Interviewer: A tyrosine on one of the target's helices marks this site, with an isoleucine and a loop leucine nearby. The target is a GreA/GreB family elongation factor from Chitinophaga, and its partner is a 66-residue minibinder.

Target sequence: MNITQKSQPIIHQDDHAIILTYLGTEATDPLKTKLEQAKIVPQDEFPRDVVRLHSRVVVRDKMARMNFTYHMALPGSNQSVVAPIGMAILGLQKGEEVRLQERNGKKYYIVMEVSNPTS

Starting binder: SLKERNLKLLDKIEERVKKLKNEEQRRMYLNFVERVRKQIDKMSEHRFEAVYGAVKFDVDFIERQQ

This is the structural model for those sequences.
Amino acid sequence: MNITQKSQPIIHQDDHAIILTYLGTEATDPLKTKLEQAKIVPQDEFPRDVVRLHSRVVVRDKMARMNFTYHMALPGSNQSVVAPIGMAILGLQKGEEVRLQERNGKKYYIVMEVSNPTS
Amino acid sequence: SLKERNLKLLDKIEERVKKLKNEEQRRMYLNFVERVRKQIDKMSEHRFEAVYGAVKFDVDFIERQQ
């Protein structure tokens, strides 16, 4: 599975800690790769319109031309950050697009709206 | 001690997780609590607070839906 986006992901430092706790030390996981490439920022620098854990996100599937709501949950729910969609949109700003390449095909998502719990 | 306090917090949230109605959610959050417990000696206080807070937030939300 391959995740391609144009901008550097912005990841909240608390989310970074939480996801590392889940992944541990063992995985060459697309999510771990995203964390390694990301700008890790504290709360006071974290933009309000960037997808993080517990964000409620309106996502557009470009190929299906449909919007859906995605709740960025901890690993352990069916809308978790470790699901393919969750991994793809984590750290994206409103308006940003991501391509998710899997063995069976490509998916293209746009982040349409982001609602974060502290705002 | 701080470790004892944090272990008690994990015990309390684990008991709430055991009562969740959805079996898949229950299993997944129990596994996550156990990952935290196994790492507690290597975990800074700030890291523990972030992780515990995130679990508590999800559990609070799920309980309101039940």

How do they meet?

Designer: Every structure and binding outcome here comes from prediction rather than measurement. The binder's second helix lies against target Thr21, Tyr22, Leu74 and Gly76. Its third helix covers target Asp14, Ala17 and Ile18 and reaches His54 and Pro117. Each candidate is compared with the parent sequence, the best design so far, and its mutations carry forward only if computed binding goes up.

Interviewer: What does M28Q do in the binder's second helix?

Designer: Computed binding stays about level. Glutamine rests against target Gly76 as methionine does, so this loop contact seems to accept either.

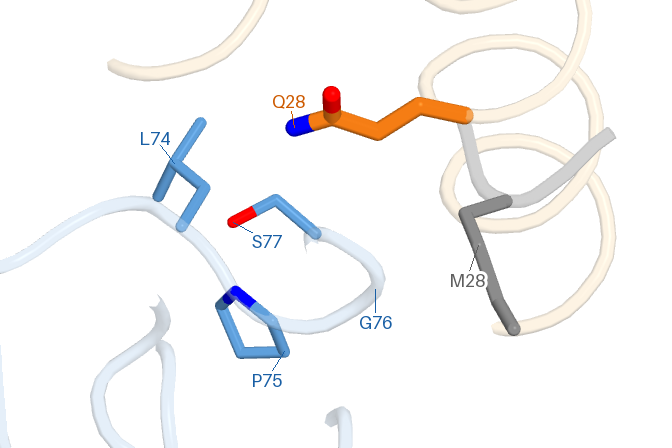
M28Q beside target Leu74 and Gly76, with the old side chain gray, the new one orange and target residues blue. The close-ups each come from a single predicted structure, whose polar contacts are dashed; the description keeps to bonds found in a majority of the models.

Interviewer: And R35M/M43E, in that helix and the following loop?

Designer: Computed binding goes down. In the parent sequence, Arg35 lies against target Tyr22 and hydrogen-bonds to its backbone, while Met43 grazes target Thr21. Methionine's side chain cannot make that bond, but the candidate has no reliable placement, so the cause is uncertain.

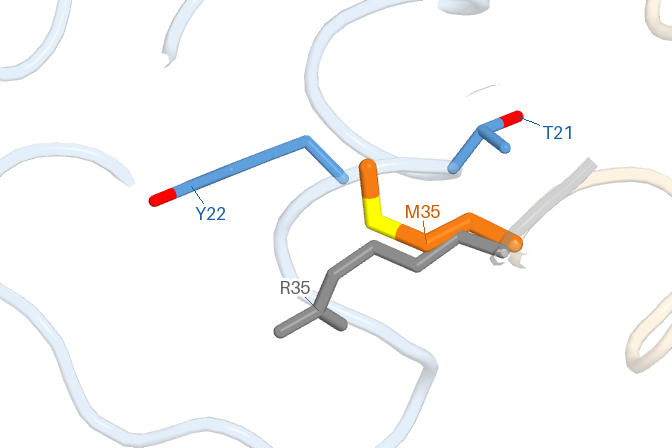
R35M with target Thr21 and Tyr22.

Interviewer: What about M28Q/F32L/F57R, across both contacting helices?

Designer: Computed binding rises sharply, and this becomes the parent sequence. The binder shifts, and its Leu32 touches target Ile18, Thr21 and Tyr22, where phenylalanine meets only Tyr22. Position 57 trades packing against target His54 and Pro117 for a salt bridge with Asp14. Binder Gln28, Arg27 and Tyr29 gain hydrogen bonds to the target's Leu74 backbone, Gly76 backbone and His54, respectively. Better fit and charge pairing may both contribute, though no single mutation can take the credit.

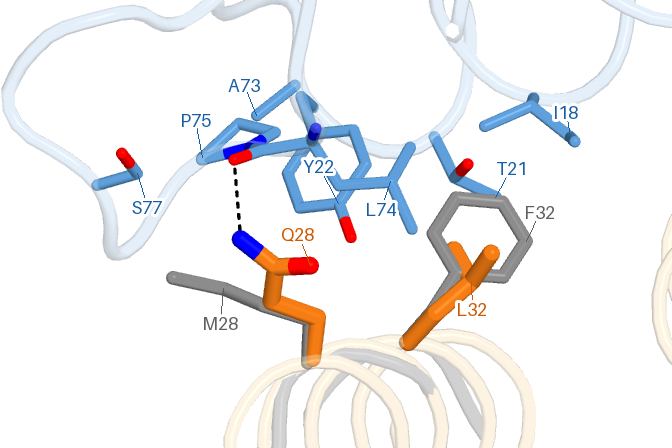
M28Q/F32L near target Ile18, Tyr22 and Leu74, with the earlier binder overlaid on the candidate's pose.

Interviewer: How does Q28R fare, facing the target loop?

Designer: It sends computed binding far down. Glutamine packs against target Leu74 and bonds to its backbone, whereas arginine only skims the loop. The hydrogen bonds from binder Arg27 and Tyr29 also vanish, suggesting that the longer, charged side chain unsettles its neighbors.

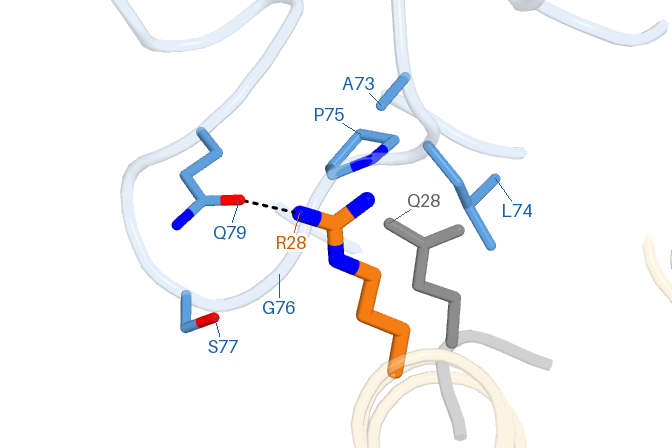
Q28R beside target Ala73, Leu74, Pro75 and Gly76.

Interviewer: What happens with N31D, also in the second helix?

Designer: Computed binding goes up, so Asp31 joins the parent sequence. Both side chains merely brush target Tyr22, and the contacts do not explain the gain.

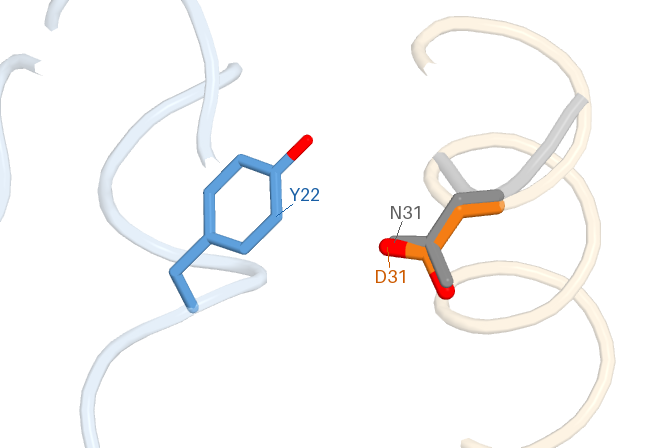
N31D next to target Tyr22.

Interviewer: And L32I/R35I, opposite the target helix?

Designer: That pair lowers computed binding. Binder Ile32 keeps target Tyr22 but loses Ile18 and Thr21. Although binder Ile35 adds contact with Thr21, binder Gln39 loses its bond to that residue's backbone. Isoleucine branches closer to the main chain than leucine and may fit position 32 less well, but the two mutations are not separated.

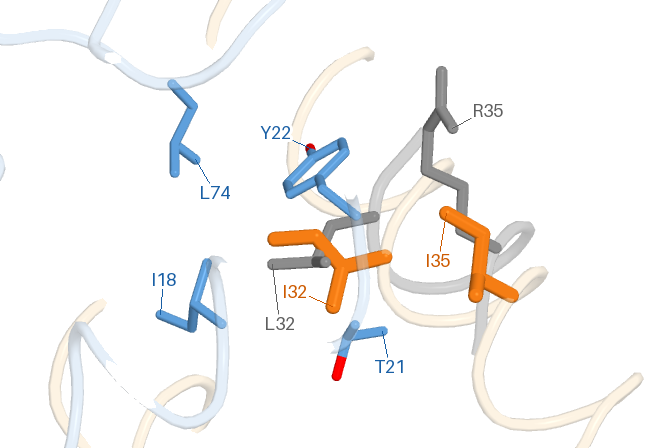
L32I/R35I with target Ile18, Thr21 and Tyr22.

Interviewer: In the third helix, what comes of A50D/V51Q/A54F?

Designer: A large drop in computed binding, with no dependable pose. The parent's small nonpolar residues sit against target Asp14, Ala17, Ile18 and Thr21. Added polarity and bulk plausibly spoil this close approach between helices.

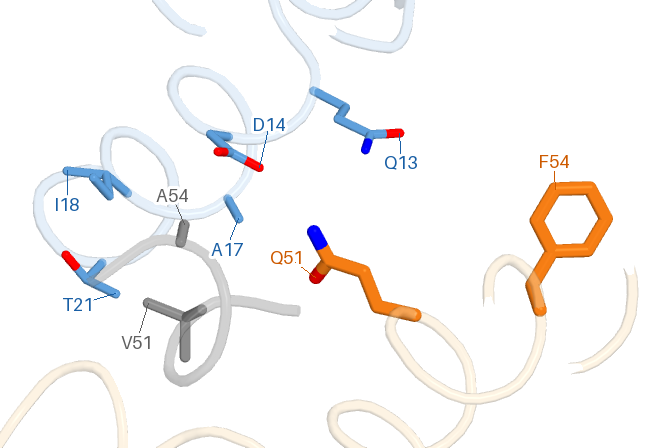
V51Q/A54F overlaid on the parent's pose, near target Asp14, Ala17, Ile18 and Thr21.

Interviewer: What does R57E do?

Designer: Computed binding falls steeply. Arginine's salt bridge with target Asp14 disappears, and glutamate finds no lasting partner, probably because the two acids repel. Binder Tyr29, Ala54 and Phe61 lose contacts too.

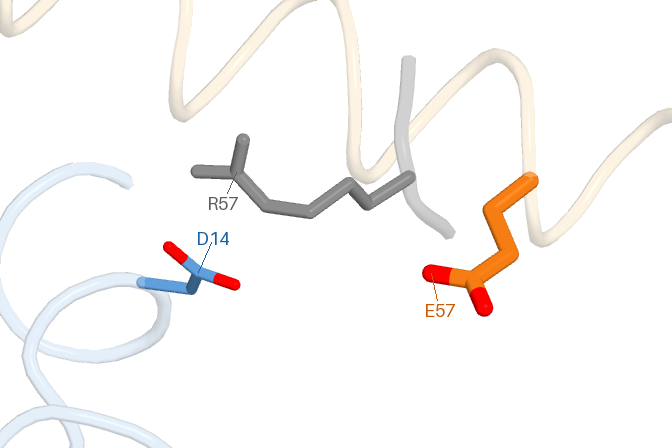
R57E with target Asp14.

Interviewer: And L32D, back in the second helix?

Designer: Computed binding goes far down. Aspartate keeps none of leucine's packing against target Ile18, Thr21 and Tyr22, and the binder sits differently. A short, charged side chain is probably costly to bury on this largely nonpolar patch.

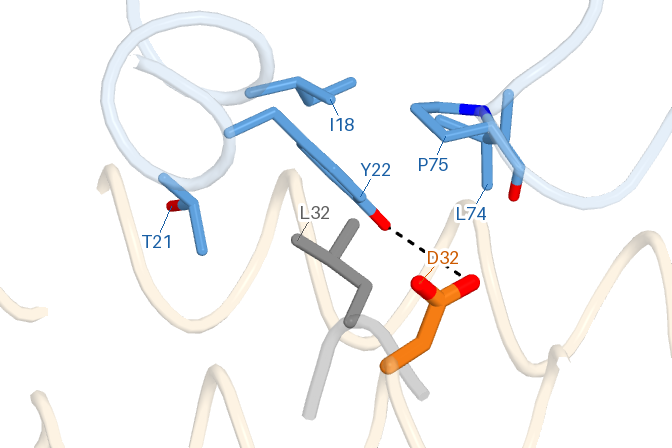
L32D near target Ile18, Thr21 and Tyr22.

Interviewer: What about L20I/F61R, in a binder loop and the third helix?

Designer: Computed binding increases, and both mutations enter the parent sequence. Binder position 20 has no stable target contact before or after. Arg61 retains phenylalanine's contact with target Pro117 but not Thr118. Binder Gln39 and Val51 gain packing on target Thr21 and Ile18, respectively, while binder Gln28 loses its hydrogen bond. Closer seating on the target helix might explain the gain, and either mutation could be responsible.

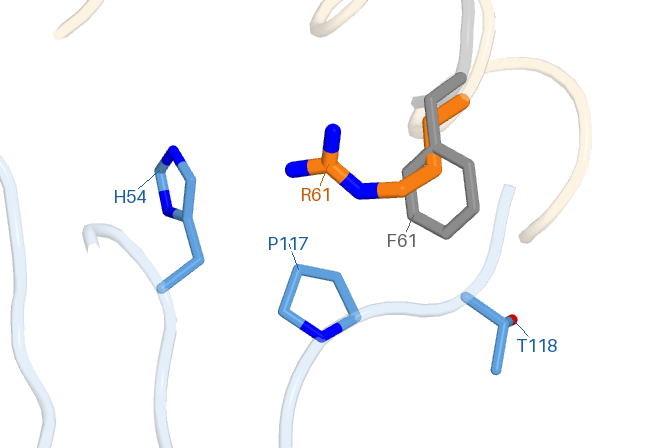
F61R beside target His54, Pro117 and Thr118.

Interviewer: How does L32R turn out?

Designer: Computed binding drops heavily, and the binder cannot be placed with confidence. As with aspartate, the likely problem is putting a charge where leucine nestles among target Ile18, Thr21 and Tyr22.

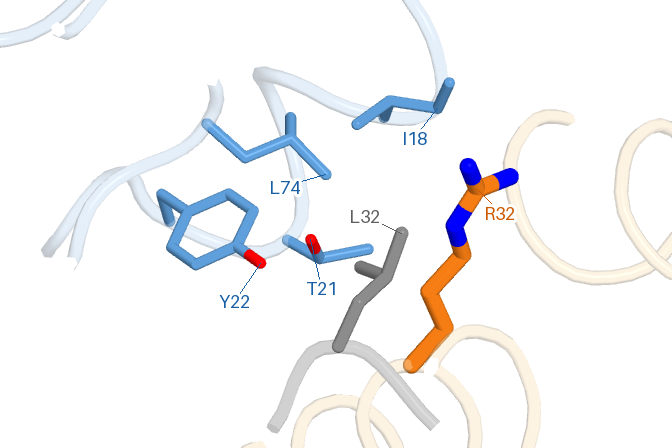
L32R with target Ile18, Thr21 and Tyr22.

Interviewer: And R47F/A50L/R64Y, along the third helix?

Designer: Together they cut computed binding greatly. The original residues only graze target Leu20, Thr21, Ala17 and Ser119. With no trustworthy pose for the candidate, those light contacts leave the loss unexplained.

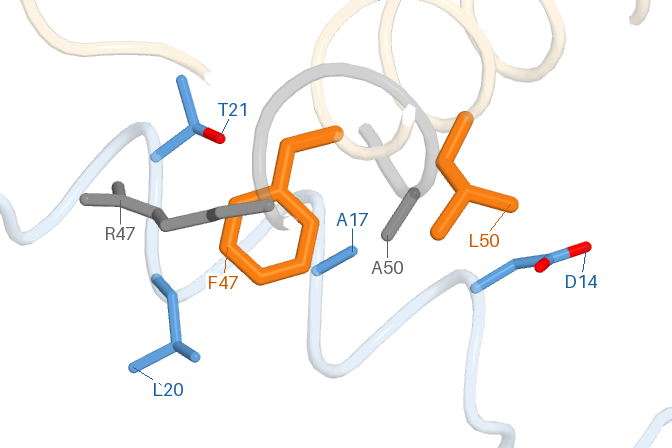
R47F/A50L near target Ala17, Leu20 and Thr21.

Interviewer: What follows from R27N/Y29M/R57L?

Designer: Computed binding is much lower. Binder Asn27 loses a faint contact with target Gly76. Met29 only brushes target Leu74, giving up tyrosine's packing and its bond to target His54, and Leu57 cannot form the salt bridge with target Asp14. These losses probably add up.

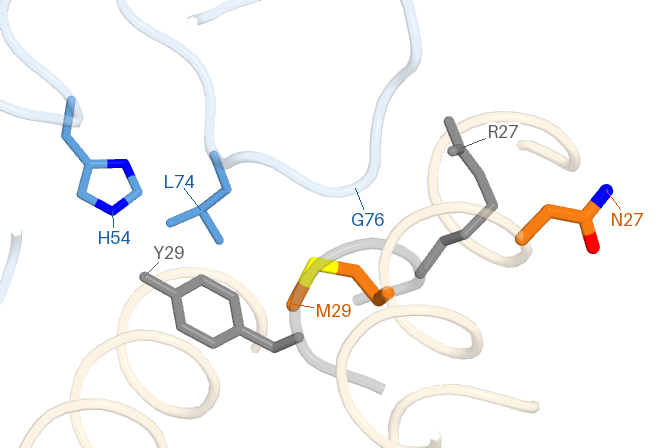
R27N/Y29M with target His54, Leu74 and Gly76.

Interviewer: What about R47P/D58E/R61I, all in the third helix?

Designer: Computed binding declines. Binder Glu58 reaches farther than aspartate and hydrogen-bonds to target His54, but it also approaches the negative charge of target Asp15. Binder Pro47 and Ile61 lose touch with the target. Repulsion, lost packing and proline's strain on a helix could each matter.

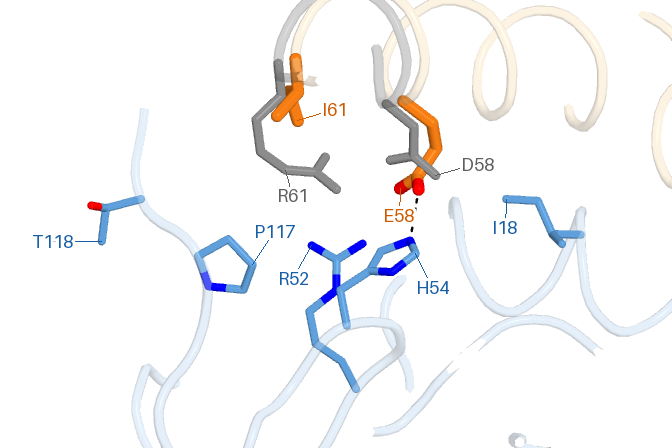
D58E/R61I near target Ile18, His54 and Pro117.

Interviewer: And A54I, midway along that helix?

Designer: It brings computed binding down sharply. Isoleucine meets target Asp14 and Ile18 just as alanine does, but binder Tyr29 loses target His54 and binder Arg61 loses target Pro117. Despite some contacts gained elsewhere, the extra bulk may wedge part of the interface open.

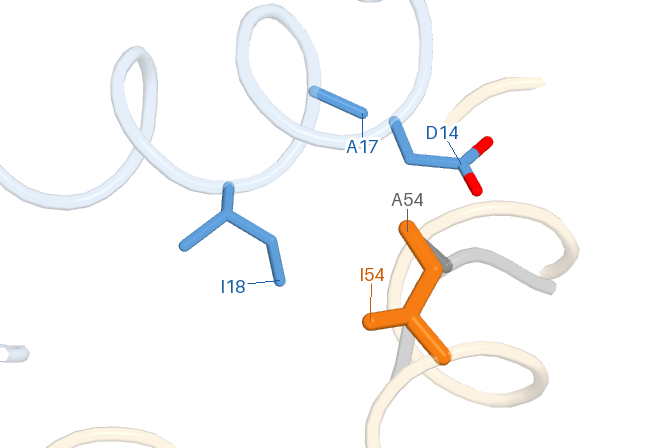
A54I with target Asp14, Ala17 and Ile18.

Interviewer: What does R64Y do alone, near the binder's end?

Designer: Computed binding hardly moves, so Arg64 stays. Tyrosine gives up only a glancing contact with target Ser119. This suggests that the loss with R47F/A50L/R64Y owes more to the other two mutations.

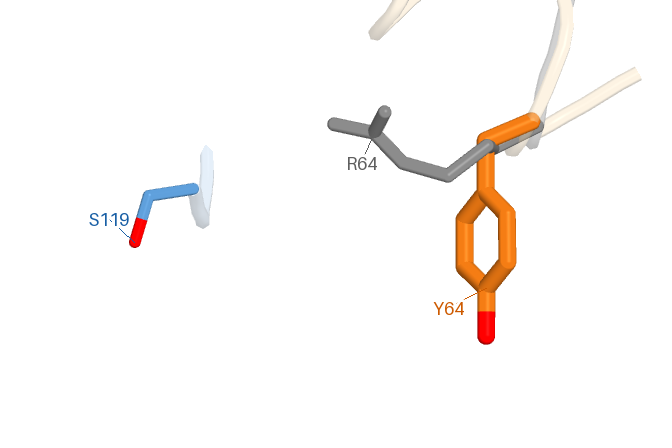
R64Y beside target Ser119.

Interviewer: How about E24Q/L32S/V51L?

Designer: Computed binding plunges, and no clear pose emerges. In the parent sequence, Glu24 skims target Gly76 and Ser77, while Leu32 and Val51 pack against the target helix. Small, polar serine probably leaves leucine's space unfilled, although the other mutations may contribute.

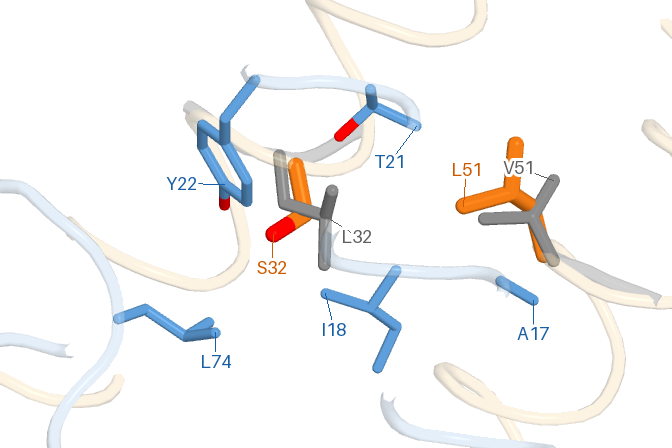
L32S/V51L overlaid on the parent's pose, near target Ala17, Ile18 and Tyr22.

Interviewer: And Y29F/V36I, in the second helix?

Designer: Computed binding is essentially unchanged, and the parent sequence stands. Binder Phe29 loses the hydrogen bond to target His54 but still lies against it and Leu74, so the ring seems more important than the hydroxyl. Either residue at binder position 36 scarcely reaches target Thr21.

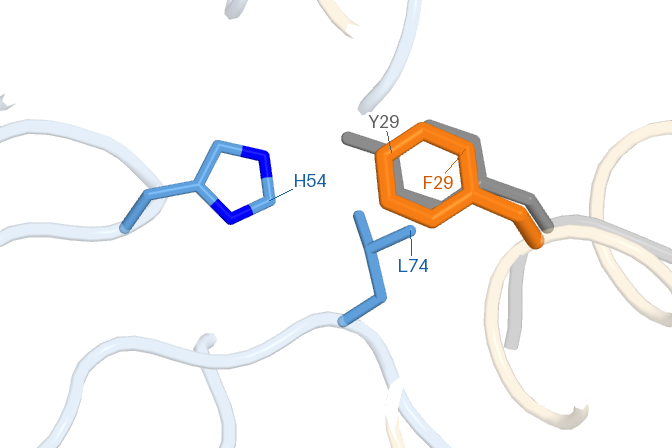
Y29F with target His54 and Leu74.

Interviewer: Which design comes out best overall?

Designer: The one carrying L20I/M28Q/N31D/F32L/F57R/F61R. Its computed binding is far above that of the starting binder, and its interface is predicted with confidence.

Final sequence: SLKERNLKLLDKIEERVKKIKNEEQRRQYLDLVERVRKQIDKMSEHRFEAVYGAVKRDVDRIERQQ

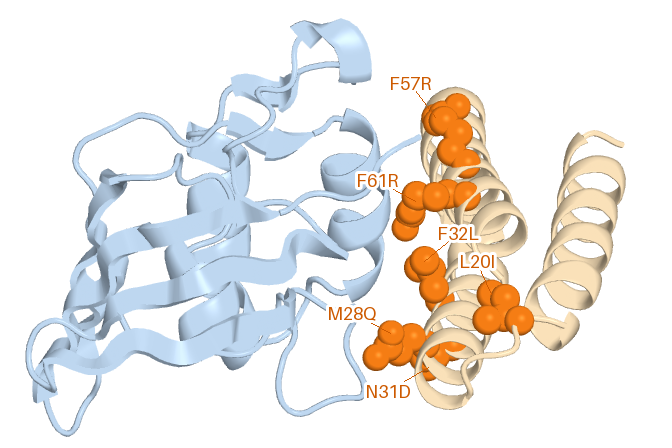
The final complex, with the target pale blue, the binder pale orange and side chains that differ from the start as orange spheres.

Interviewer: So what does this target want from a binder?

Designer: On the binder's second helix, the predictions favor leucine at 32 against target Ile18, Thr21 and Tyr22, an aromatic ring at 29 against target His54 and Leu74, and glutamine over arginine at 28. Binder Arg35 and Gln39 extend the contact along the target helix, and Asp31 helps for unclear reasons.

On the third helix, they favor small nonpolar residues, Val51 and Ala54, close to target Ile18, and arginine at 57 to pair with target Asp14, while binder Arg61 rests against target Pro117. They disfavor either charge at 32, an acid at 57 and extra bulk at 54. Serine at 32 and larger residues at 50 or 51 also look risky, though that evidence comes only from combined mutations.